Ranking nanobody variants against a CopY family regulator

The nanobody covers a patch of its target, a CopY family transcriptional regulator, where strands meet neighbouring loops and part of a helix. The surface mixes acidic and basic side chains with nonpolar ones. All structures and binding changes described here come from computation, and none has been checked by experiment.

Target sequence: MPNLGELERSVMNVLWDAADPLSVREVQDALGDRDLAYTTVMTVLDRLGGKDMVDRERDGRAFRYVARMTRDAATSEVLHAALDASGDRTSALLHFARTVDPSEAAALRAVLAEIEAADDSA

Starting nanobody sequence: ELQLVESGGGLVQAGGSLTVSCAASGFIVGDYIMHWSRQAPGKERELVATILINGITRYADTVKGRFTISRDNAKNTLYLQMNSLKPEDTAMYYCARSYRLTLEGAYWGQGTQVTVSG

The predicted pose of the binder on its target:
């Protein structure tokens, strides 16, 4: 789904970390890059809207922006898209699993165990 | 795959209350902006309520103060509590995941019929 450039990712991180929808100015301020023009930030937010990453709402004469999905959901969609593009989802997944580090393997095992414990059908 | 199944509709007297549910599979409801919409016979689909990923809720003016959208992430279920029901609330109610590009727009189920008499 979304292929995010570096600036797009930075904007998304600002939105994911925010408690409320943000205006263009608020996103600009949060980035900490004093060289970014207001119109550059607005263009990036519009581009993210075209990628279905953000929604906007009118607040008077201005718009406020909010992420349409959580950071983890967005990451999961990228992973699923990569698996879809592989031509063999199972093979790609197994190869990935063989290359994870031990802490990642333990986390995956724990989640799979939780899913199995919760599922009494099968 | 992704599935939304609405339930809990039925016949209710005016002034009464009803809760409709939307069970989701294939994704986590708390990870997406979620909506309830409704469609009355001969009318266009109307957005009723929205819940944002951060939990902020929004409502159509026609239902404010009477309807409450909520979710239970543990059960992966979206709810719409409807109070002080009016005959004008009679409609097929649909839950939806918000998007513009995937599978031609929003995912939604078959709907659940709410009929308010009297």
């Amino acid at each position: 789904m979304p292929n995010l450039g570096e600036l797009e990712r930075s904007v998304m991180n600002v939105l994911w970390d925010a408690a409320d929808p943000l205006s263009v100015r608020e996103v600009q301020d949060a980035l900490g890059d004093r060289d970014l023009a207001y119109t550059t930030v607005m263009t990036v937010l519009d581009r993210l809207g075209g990628k279905d990453m953000v929604d906007r709402e009118r607040d008077g004469r201005a718009f406020r922006y909010v992420a349409r999905m959580t950071r983890d959901a967005a990451t999961s969609e990228v992973l699923h898209a990569a698996l879809d593009a592989s031509g063999d989802r199972t093979s790609a997944l197994l190869h990935f699993a063989r290359t994870v580090d031990p802490s990642e393997a333990a986390a995956l095992r724990a989640v799979l165990a939780e899913i199995e414990a919760a599922d009494d059908s099968a | 795959e992704l599935q939304l199944v609405e339930s809990g509709g039925g016949l209710v007297q005016a002034g009464g209350s009803l809760t409709v549910s939307c069970a989701a599979s294939g994704f986590i409801v708390g990870d997406y902006i979620m909506h309830w919409s409704r469609q009355a016979p001969g009318k266009e689909r109307e957005l009723v309520a929205t819940i944002l990923i951060n939990g902020i809720t929004r409502y159509a003016d026609t239902v404010k103060g009477r309807f409450t959208i909520s979710r239970d992430n543990a059960k992966n279920t979206l709810y719409l509590q409807m109070n002080s029901l009016k005959p004008e609330d009679t409609a097929m109610y649909y839950c939806a995941r918000s998007y513009r590009l995937t599978l031609e727009g929003a995912y939604w189920g078959q709907g659940t019929q709410v009929t308010v008499s009297g």

Residues are numbered sequentially along each chain, without an antibody numbering scheme. In the nanobody's first binding loop, CDR1, Asp31 and Ile33 form backbone hydrogen bonds with target Thr70 and Arg68, while Tyr32 lies against target Met69 and Ala73 and hydrogen bonds to Glu77. In CDR2, Ile53 rests on target Ala67, Met69 and Thr70, Asn54 bonds to the backbone of target Ala19, and Arg58 pairs with target Glu57. In CDR3, Arg100 forms a salt bridge with target Asp52. Each round alters the baseline, meaning the best design so far, and is judged against it.

Round 1 puts glutamine in place of Asn54 and serine in place of Tyr99. Following these substitutions, the nanobody is predicted to bind far more tightly. Gln54 rests against target Ala19, where asparagine made a hydrogen bond. In CDR3, Tyr99 only grazed target Arg68, whereas Ser99 settles against it and gains a backbone hydrogen bond. A smaller side chain may let the loop approach more closely, but the two effects cannot be separated. Both substitutions enter the baseline.

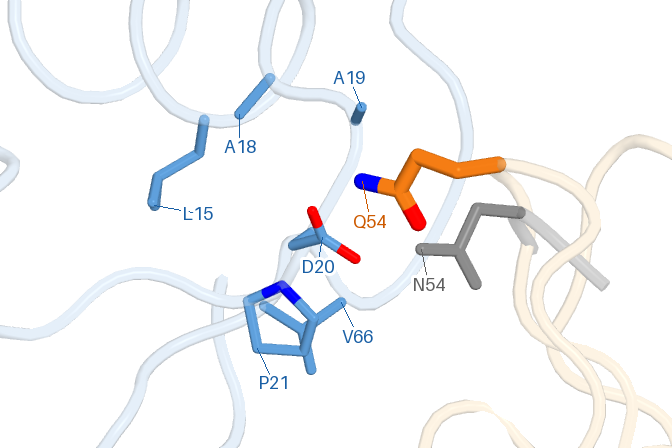
Glutamine in place of Asn54 near target Ala18, Ala19 and Asp20, with the old side chain gray, the new one orange and target residues blue. Throughout, dashed lines are the polar contacts of just the one model drawn; a bond that most other predictions lack is treated as absent in the text.

Round 2 tries phenylalanine in place of Ile56 and histidine in place of Arg58, and predicted affinity goes down. Within CDR2, position 56 shifts its contact from target Asp20 to Pro21, and position 58 trades its salt bridge with target Glu57 for a hydrogen bond. Binder Ser99 also stops leaning on target Arg68. Histidine, shorter and mostly uncharged, is plausibly a poorer partner for glutamate, though either substitution could be responsible. The baseline stands.

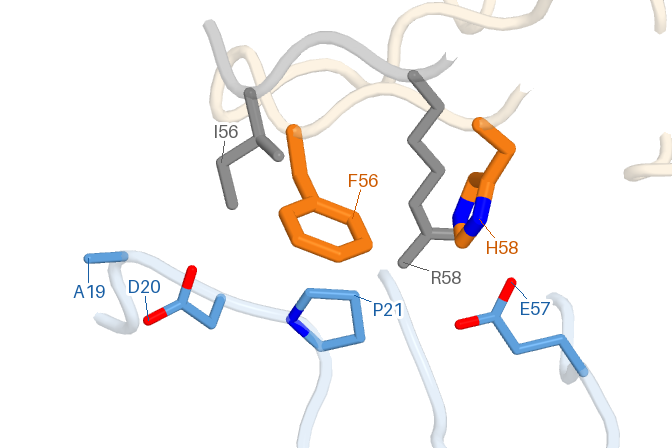
Phenylalanine in place of Ile56 and histidine in place of Arg58, with target Asp20, Pro21 and Glu57.

Round 3 brings asparagine in place of Tyr32, and binding is expected to be far looser than the baseline's. The tyrosine ring covered target Met69 and Ala73 while its hydroxyl reached Glu77. Asparagine is probably too short to do both jobs, but the variant cannot be placed reliably on the target, so its contacts are unknown. Tyrosine stays.

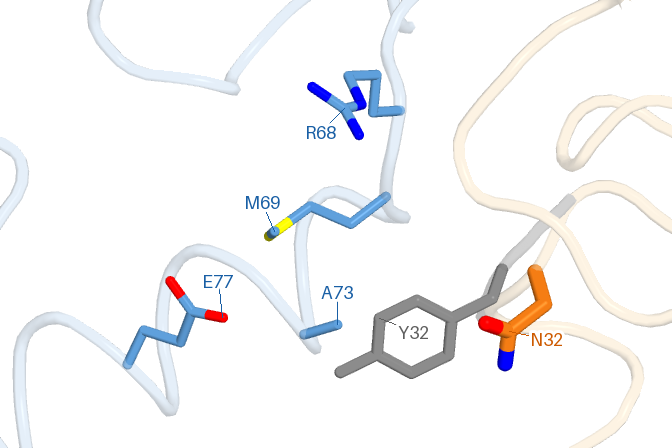
Asparagine in place of Tyr32, with target Met69, Ala73 and Glu77.

In round 4, the mutant with glycine in place of Leu103 should, by prediction, bind more avidly than the baseline. Neither residue at this CDR3 position touches the target consistently, so the contacts do not explain the gain. Glycine allows backbone angles that other residues resist, which might help the loop settle. Gly103 is carried forward.

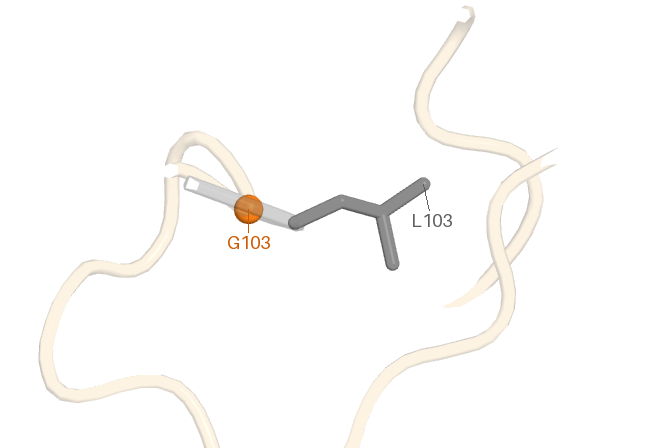
Glycine in place of Leu103, with no target residue near enough to draw.

Round 5 puts valine in place of Leu52, after which the nanobody is predicted to bind less tightly. Leucine at this CDR2 position reached target Pro21, while the shorter valine meets Val66 instead. Binder Ile33 gains a backbone hydrogen bond with target Arg68, but Ser99 loses its own, and binder Leu101 lets go of target Asp55. The shorter reach may change how the whole nanobody sits. Leucine is retained.

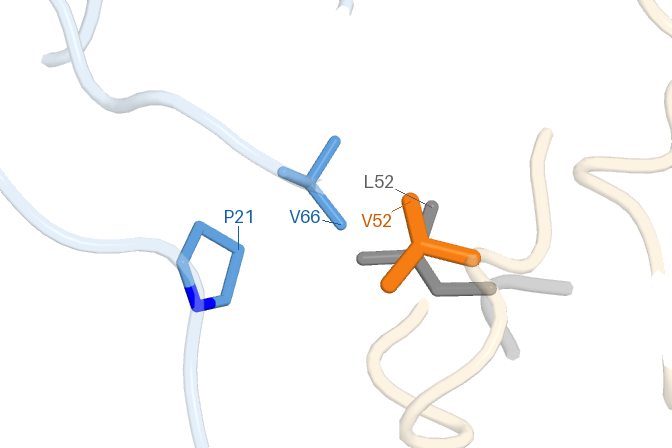
Valine in place of Leu52, with target Pro21 and Val66.

Round 6 combines lysine in place of Tyr32 with asparagine in place of Ile53, and predicted affinity falls sharply. Both original residues lay against target Met69, with tyrosine extending to the helix and isoleucine to Ala67 and Thr70. No dependable bound arrangement emerges for the variant. Losing nonpolar cover around this methionine is a likely cause, although neither substitution can be singled out. Neither is kept.

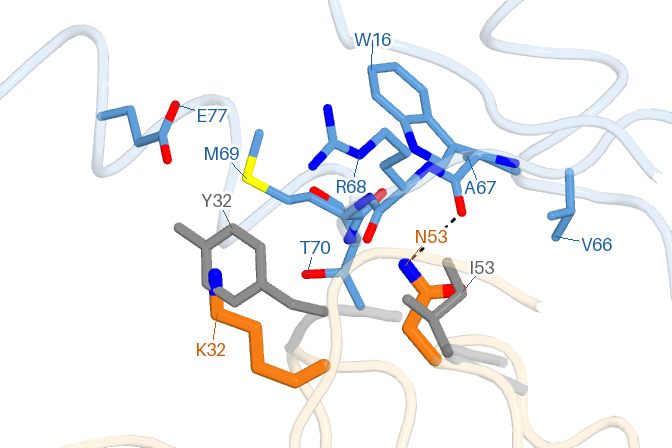
Lysine in place of Tyr32 and asparagine in place of Ile53, with target Ala67, Met69, Thr70 and Glu77.

Round 7 brings lysine in place of Ile56, probably indistinguishable from the baseline in computed binding. Isoleucine lay alongside target Asp20, and lysine turns that contact into a salt bridge. Meanwhile, binder Leu101 loses its hold on target Asp55 and Val66. These changes may cancel, or the bridge may be worth little because both charges must give up some water to pair. The baseline keeps Ile56.

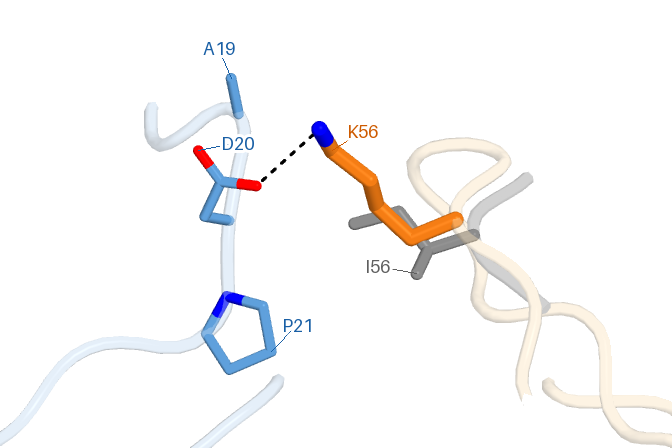
Lysine in place of Ile56, with target Ala19, Asp20 and Pro21.

In round 8, the mutant with leucine in place of Tyr32 is expected to bind less avidly. Leucine only brushes target Arg68 and Met69, giving up tyrosine's close fit on Met69 and Ala73 and its hydrogen bond to Glu77. Binder Leu101 also parts from target Arg56. Nonpolar character alone seems insufficient at position 32, and the baseline is unchanged.

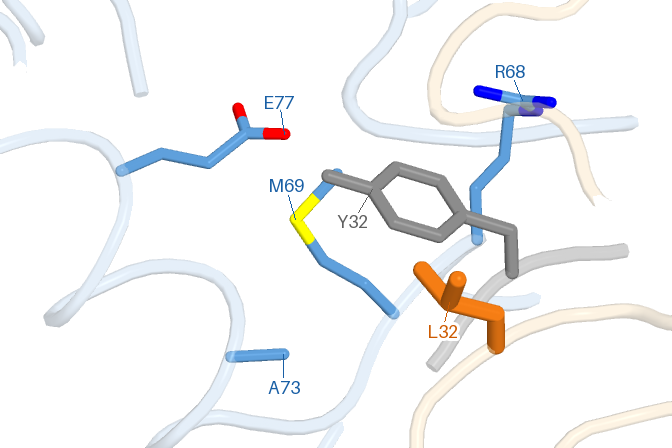
Leucine in place of Tyr32, with target Arg68, Met69, Ala73 and Glu77.

Round 9 puts arginine in place of Tyr32 and threonine in place of Leu101. Following these substitutions, the nanobody is predicted to bind about as tightly as the baseline. Arg32 keeps contact with target Met69 and forms a salt bridge with Glu77, suggesting that a long stem with a polar tip can do much of tyrosine's work.

In CDR3, Leu101 spanned target Asp55, Arg56, Glu57 and Val66, whereas Thr101 rests on Asp52. The backbone hydrogen bond to target Arg68 passes from binder Ser99 to Ser98, and Gln54 leaves target Ala19. An even result can hide a gain offset by a loss, so neither substitution is shown to be neutral alone. The pair is not adopted.

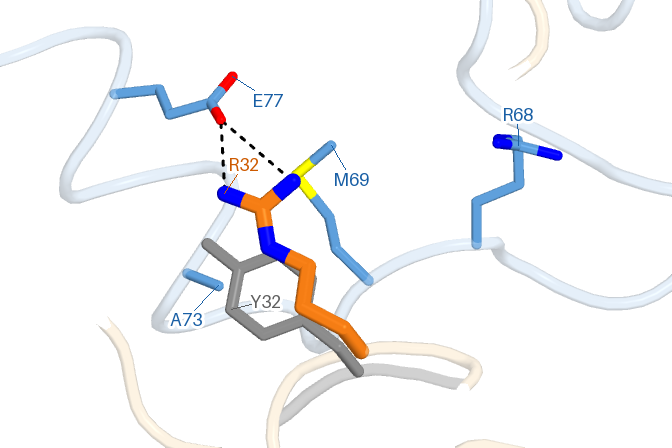
Arginine in place of Tyr32, with target Met69, Ala73 and Glu77.

Round 10 tries phenylalanine in place of Ile56 by itself, and predicted affinity goes down. The ring only skims target Asp20, where isoleucine sat snugly, perhaps because a rigid aromatic group fits this loop poorly. This substitution could therefore account for the loss in round 2, leaving the effect of His58 uncertain. Isoleucine remains.

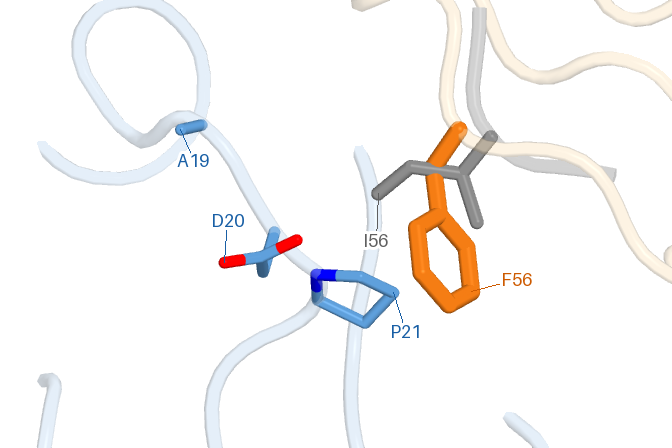
Phenylalanine in place of Ile56, with target Ala19, Asp20 and Pro21.

Round 11 brings methionine in place of Leu52, with modelled binding probably no different from the baseline's. The flexible side chain preserves the contact with target Pro21 and also reaches Val66. Binder Gln54 gains a hydrogen bond to the backbone of target Leu15, while Leu101 loses touch with target Val66. This looks like a redistribution of contacts, and Leu52 stays.

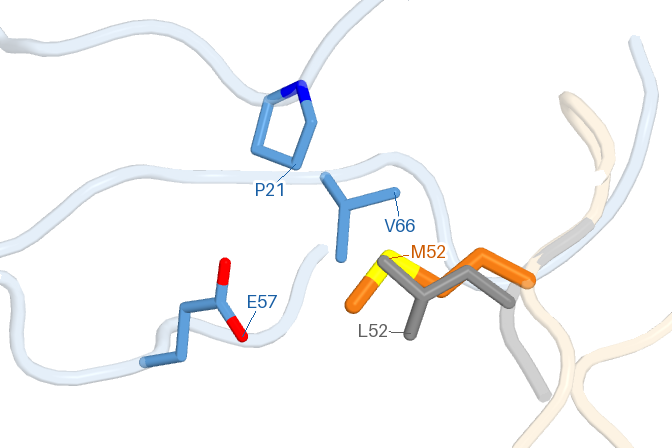
Methionine in place of Leu52, with target Pro21, Glu57 and Val66.

In round 12, the mutant with tryptophan in place of Leu52 is expected to bind much as the baseline does. The large ring covers target Pro21, Glu57 and Val66. Binder Ile33 gains a backbone hydrogen bond with target Arg68, and Ser99 and Arg100 gain hydrogen bonds to target Asp52, but Leu101 leaves target Asp55 and Arg56. Position 52 appears to tolerate bulk without rewarding it. Reaching Pro21 may be what counts, since only valine fails to do so. The baseline holds.

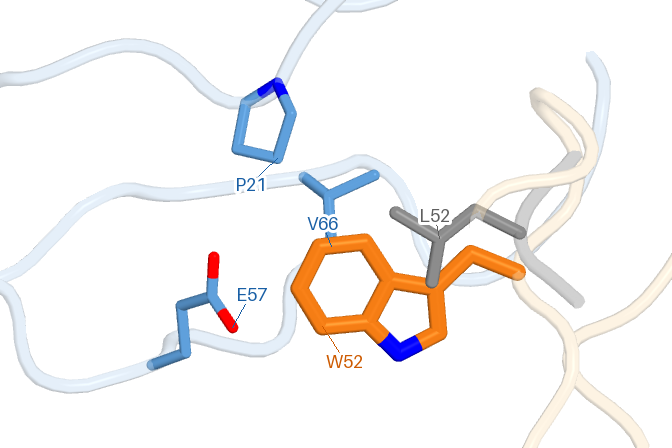
Tryptophan in place of Leu52, with target Pro21, Glu57 and Val66.

Round 13 puts tyrosine in place of Arg58 and isoleucine in place of Ser99, after which the nanobody is predicted to bind less tightly. Tyr58 touches and hydrogen bonds to target Glu57 but has no charge for a salt bridge. Ser99 lay against target Arg68 and hydrogen bonded to it, whereas Ile99 makes only glancing contact with Arg68 and Asp55. Either loss of polar pairing could matter, and both substitutions are set aside.

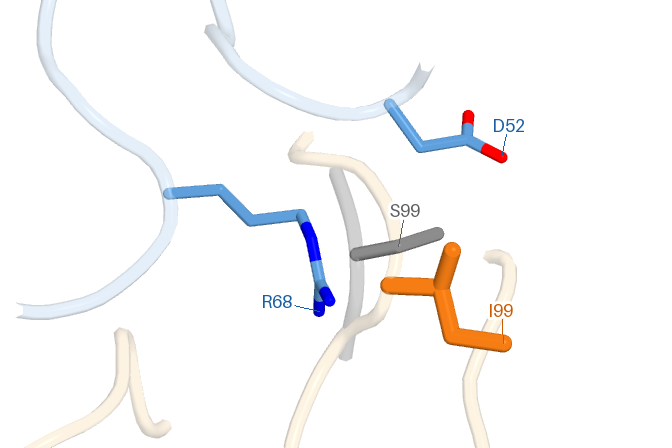
Isoleucine in place of Ser99, with target Asp52 and Arg68.

Round 14 combines leucine in place of Tyr32 with serine in place of Ile53, and predicted affinity drops steeply. The variant's position on the target is too uncertain for contacts to be read. Leu32 alone caused a milder loss in round 8, so Ser53 appears to add to the damage. A small polar side chain presumably cannot replace isoleucine across target Ala67, Met69 and Thr70. The baseline keeps both of its residues.

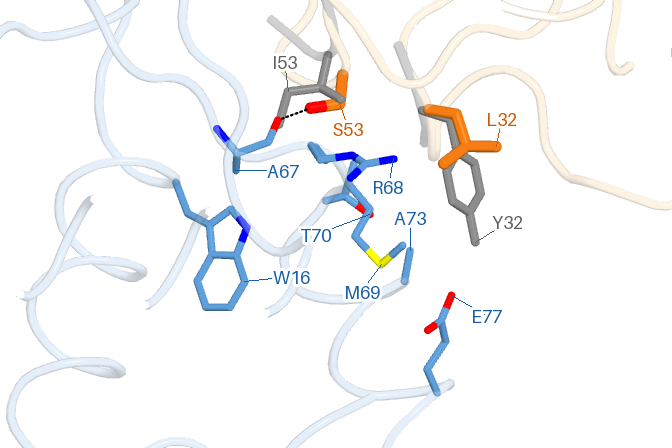
Leucine in place of Tyr32 and serine in place of Ile53, with target Ala67, Met69, Thr70 and Glu77.

Round 15 brings serine in place of Arg100, and binding is expected to be tighter than the baseline's. Although this arginine paired with target Asp52 in the starting design, it now only grazes Asp55, as does serine. Binder Leu101 also loses contact with target Val66, so the contacts offer no clear reason for the gain. Removing a long, charged side chain with no firm partner may ease the fit of CDR3. Ser100 joins the baseline.

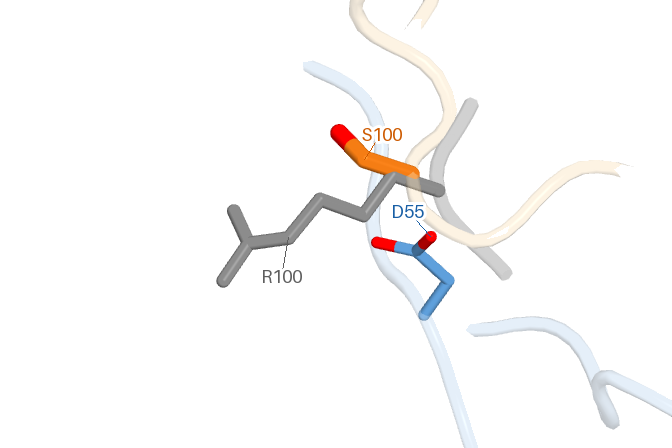
Serine in place of Arg100, with target Asp55.

In round 16, the mutant with tryptophan in place of Arg58 should, by prediction, bind far less avidly. The salt bridge with target Glu57 disappears, and tryptophan finds no lasting contact. Binder Arg97 also comes close to target Arg68, where the like charges may repel. As a lone substitution, this is the clearest sign that Arg58 matters, though the ring's bulk may contribute alongside the lost charge. Arginine stays.

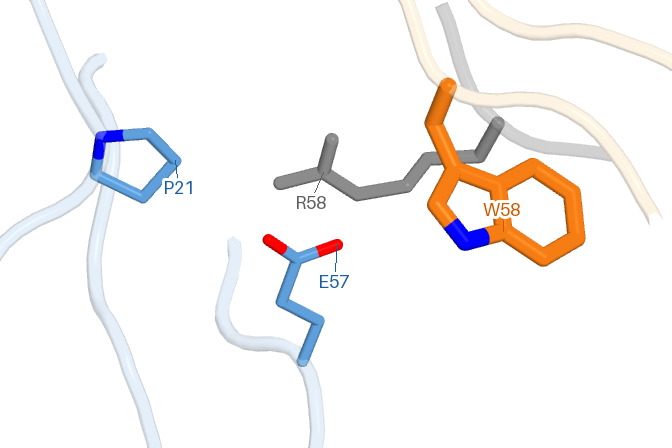
Tryptophan in place of Arg58, with target Pro21 and Glu57.

Round 17 puts isoleucine in place of Ser99 and threonine in place of Leu101. Following these substitutions, the nanobody is predicted to bind less tightly. Ser99 only brushes target Asp55 and Arg68 in this baseline, and Ile99 sits more firmly on Arg68. Binder Ile33 also gains contact with target Asp55. However, Leu101 lay along target Asp55, Arg56 and Glu57, and the shorter threonine retains only Asp55. Reduced cover of that strand may outweigh the gains, but Ile99 was also present in the loss of round 13. Neither is kept.

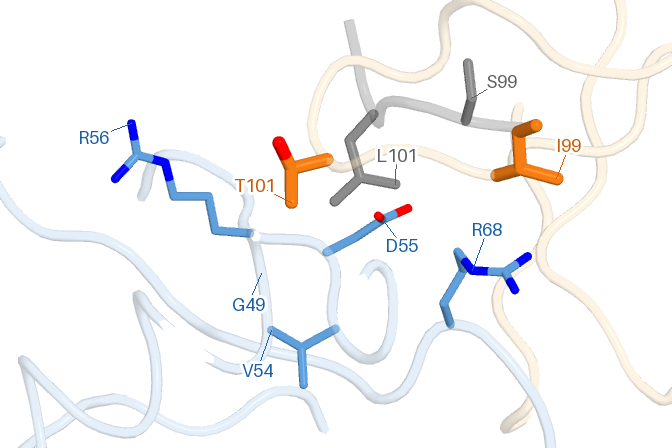
Isoleucine in place of Ser99 and threonine in place of Leu101, with the old binder laid onto the new pose beside target Asp55, Arg56 and Arg68.

The best design overall is the baseline from round 15, carrying Gln54, Ser99, Ser100 and Gly103. It is predicted to bind far better than the starting nanobody, and its interface is modelled with confidence.

Final nanobody sequence: ELQLVESGGGLVQAGGSLTVSCAASGFIVGDYIMHWSRQAPGKERELVATILIQGITRYADTVKGRFTISRDNAKNTLYLQMNSLKPEDTAMYYCARSSSLTGEGAYWGQGTQVTVSG

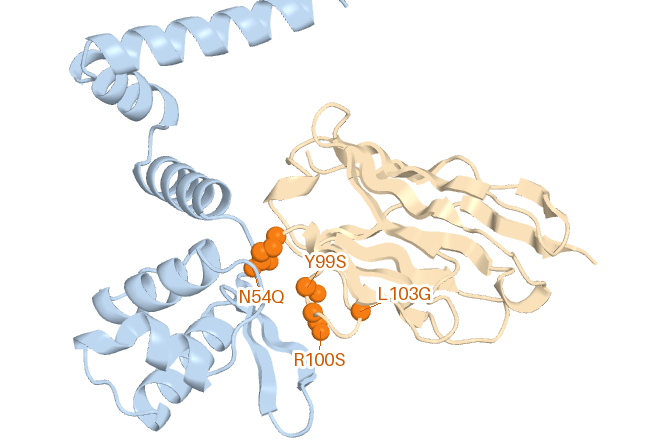
The whole final complex, with the target pale blue, the binder pale orange and the side chains that differ from the start as orange spheres.

Against this target, the predictions favor a binder anchored on the stretch from target Ala67 to Thr70. Binder Asp31 hydrogen bonds to target Thr70, Ile33 rests on target Arg68, and Tyr32 and a nonpolar Ile53 meet at target Met69. Position 32 seems to need enough length to cover that methionine and a polar tip for target Glu77. Tyrosine has the best support, with arginine tolerated in one paired substitution and lysine part of a pair that fares badly.

Elsewhere in CDR2, the predictions favor arginine at 58 opposite target Glu57, leucine or a longer nonpolar residue at 52 to reach target Pro21, and isoleucine or lysine at 56 beside target Asp20. In CDR3, they favor keeping Leu101 along the target strand, with small residues at 100 and 103. Gln54 and Ser99 are supported as a pair. They disfavor shorter side chains at 32 and 52, small polar ones at 53, phenylalanine at 56 and tryptophan at 58, and they give no reason to prefer a substitution merely because it adds a contact.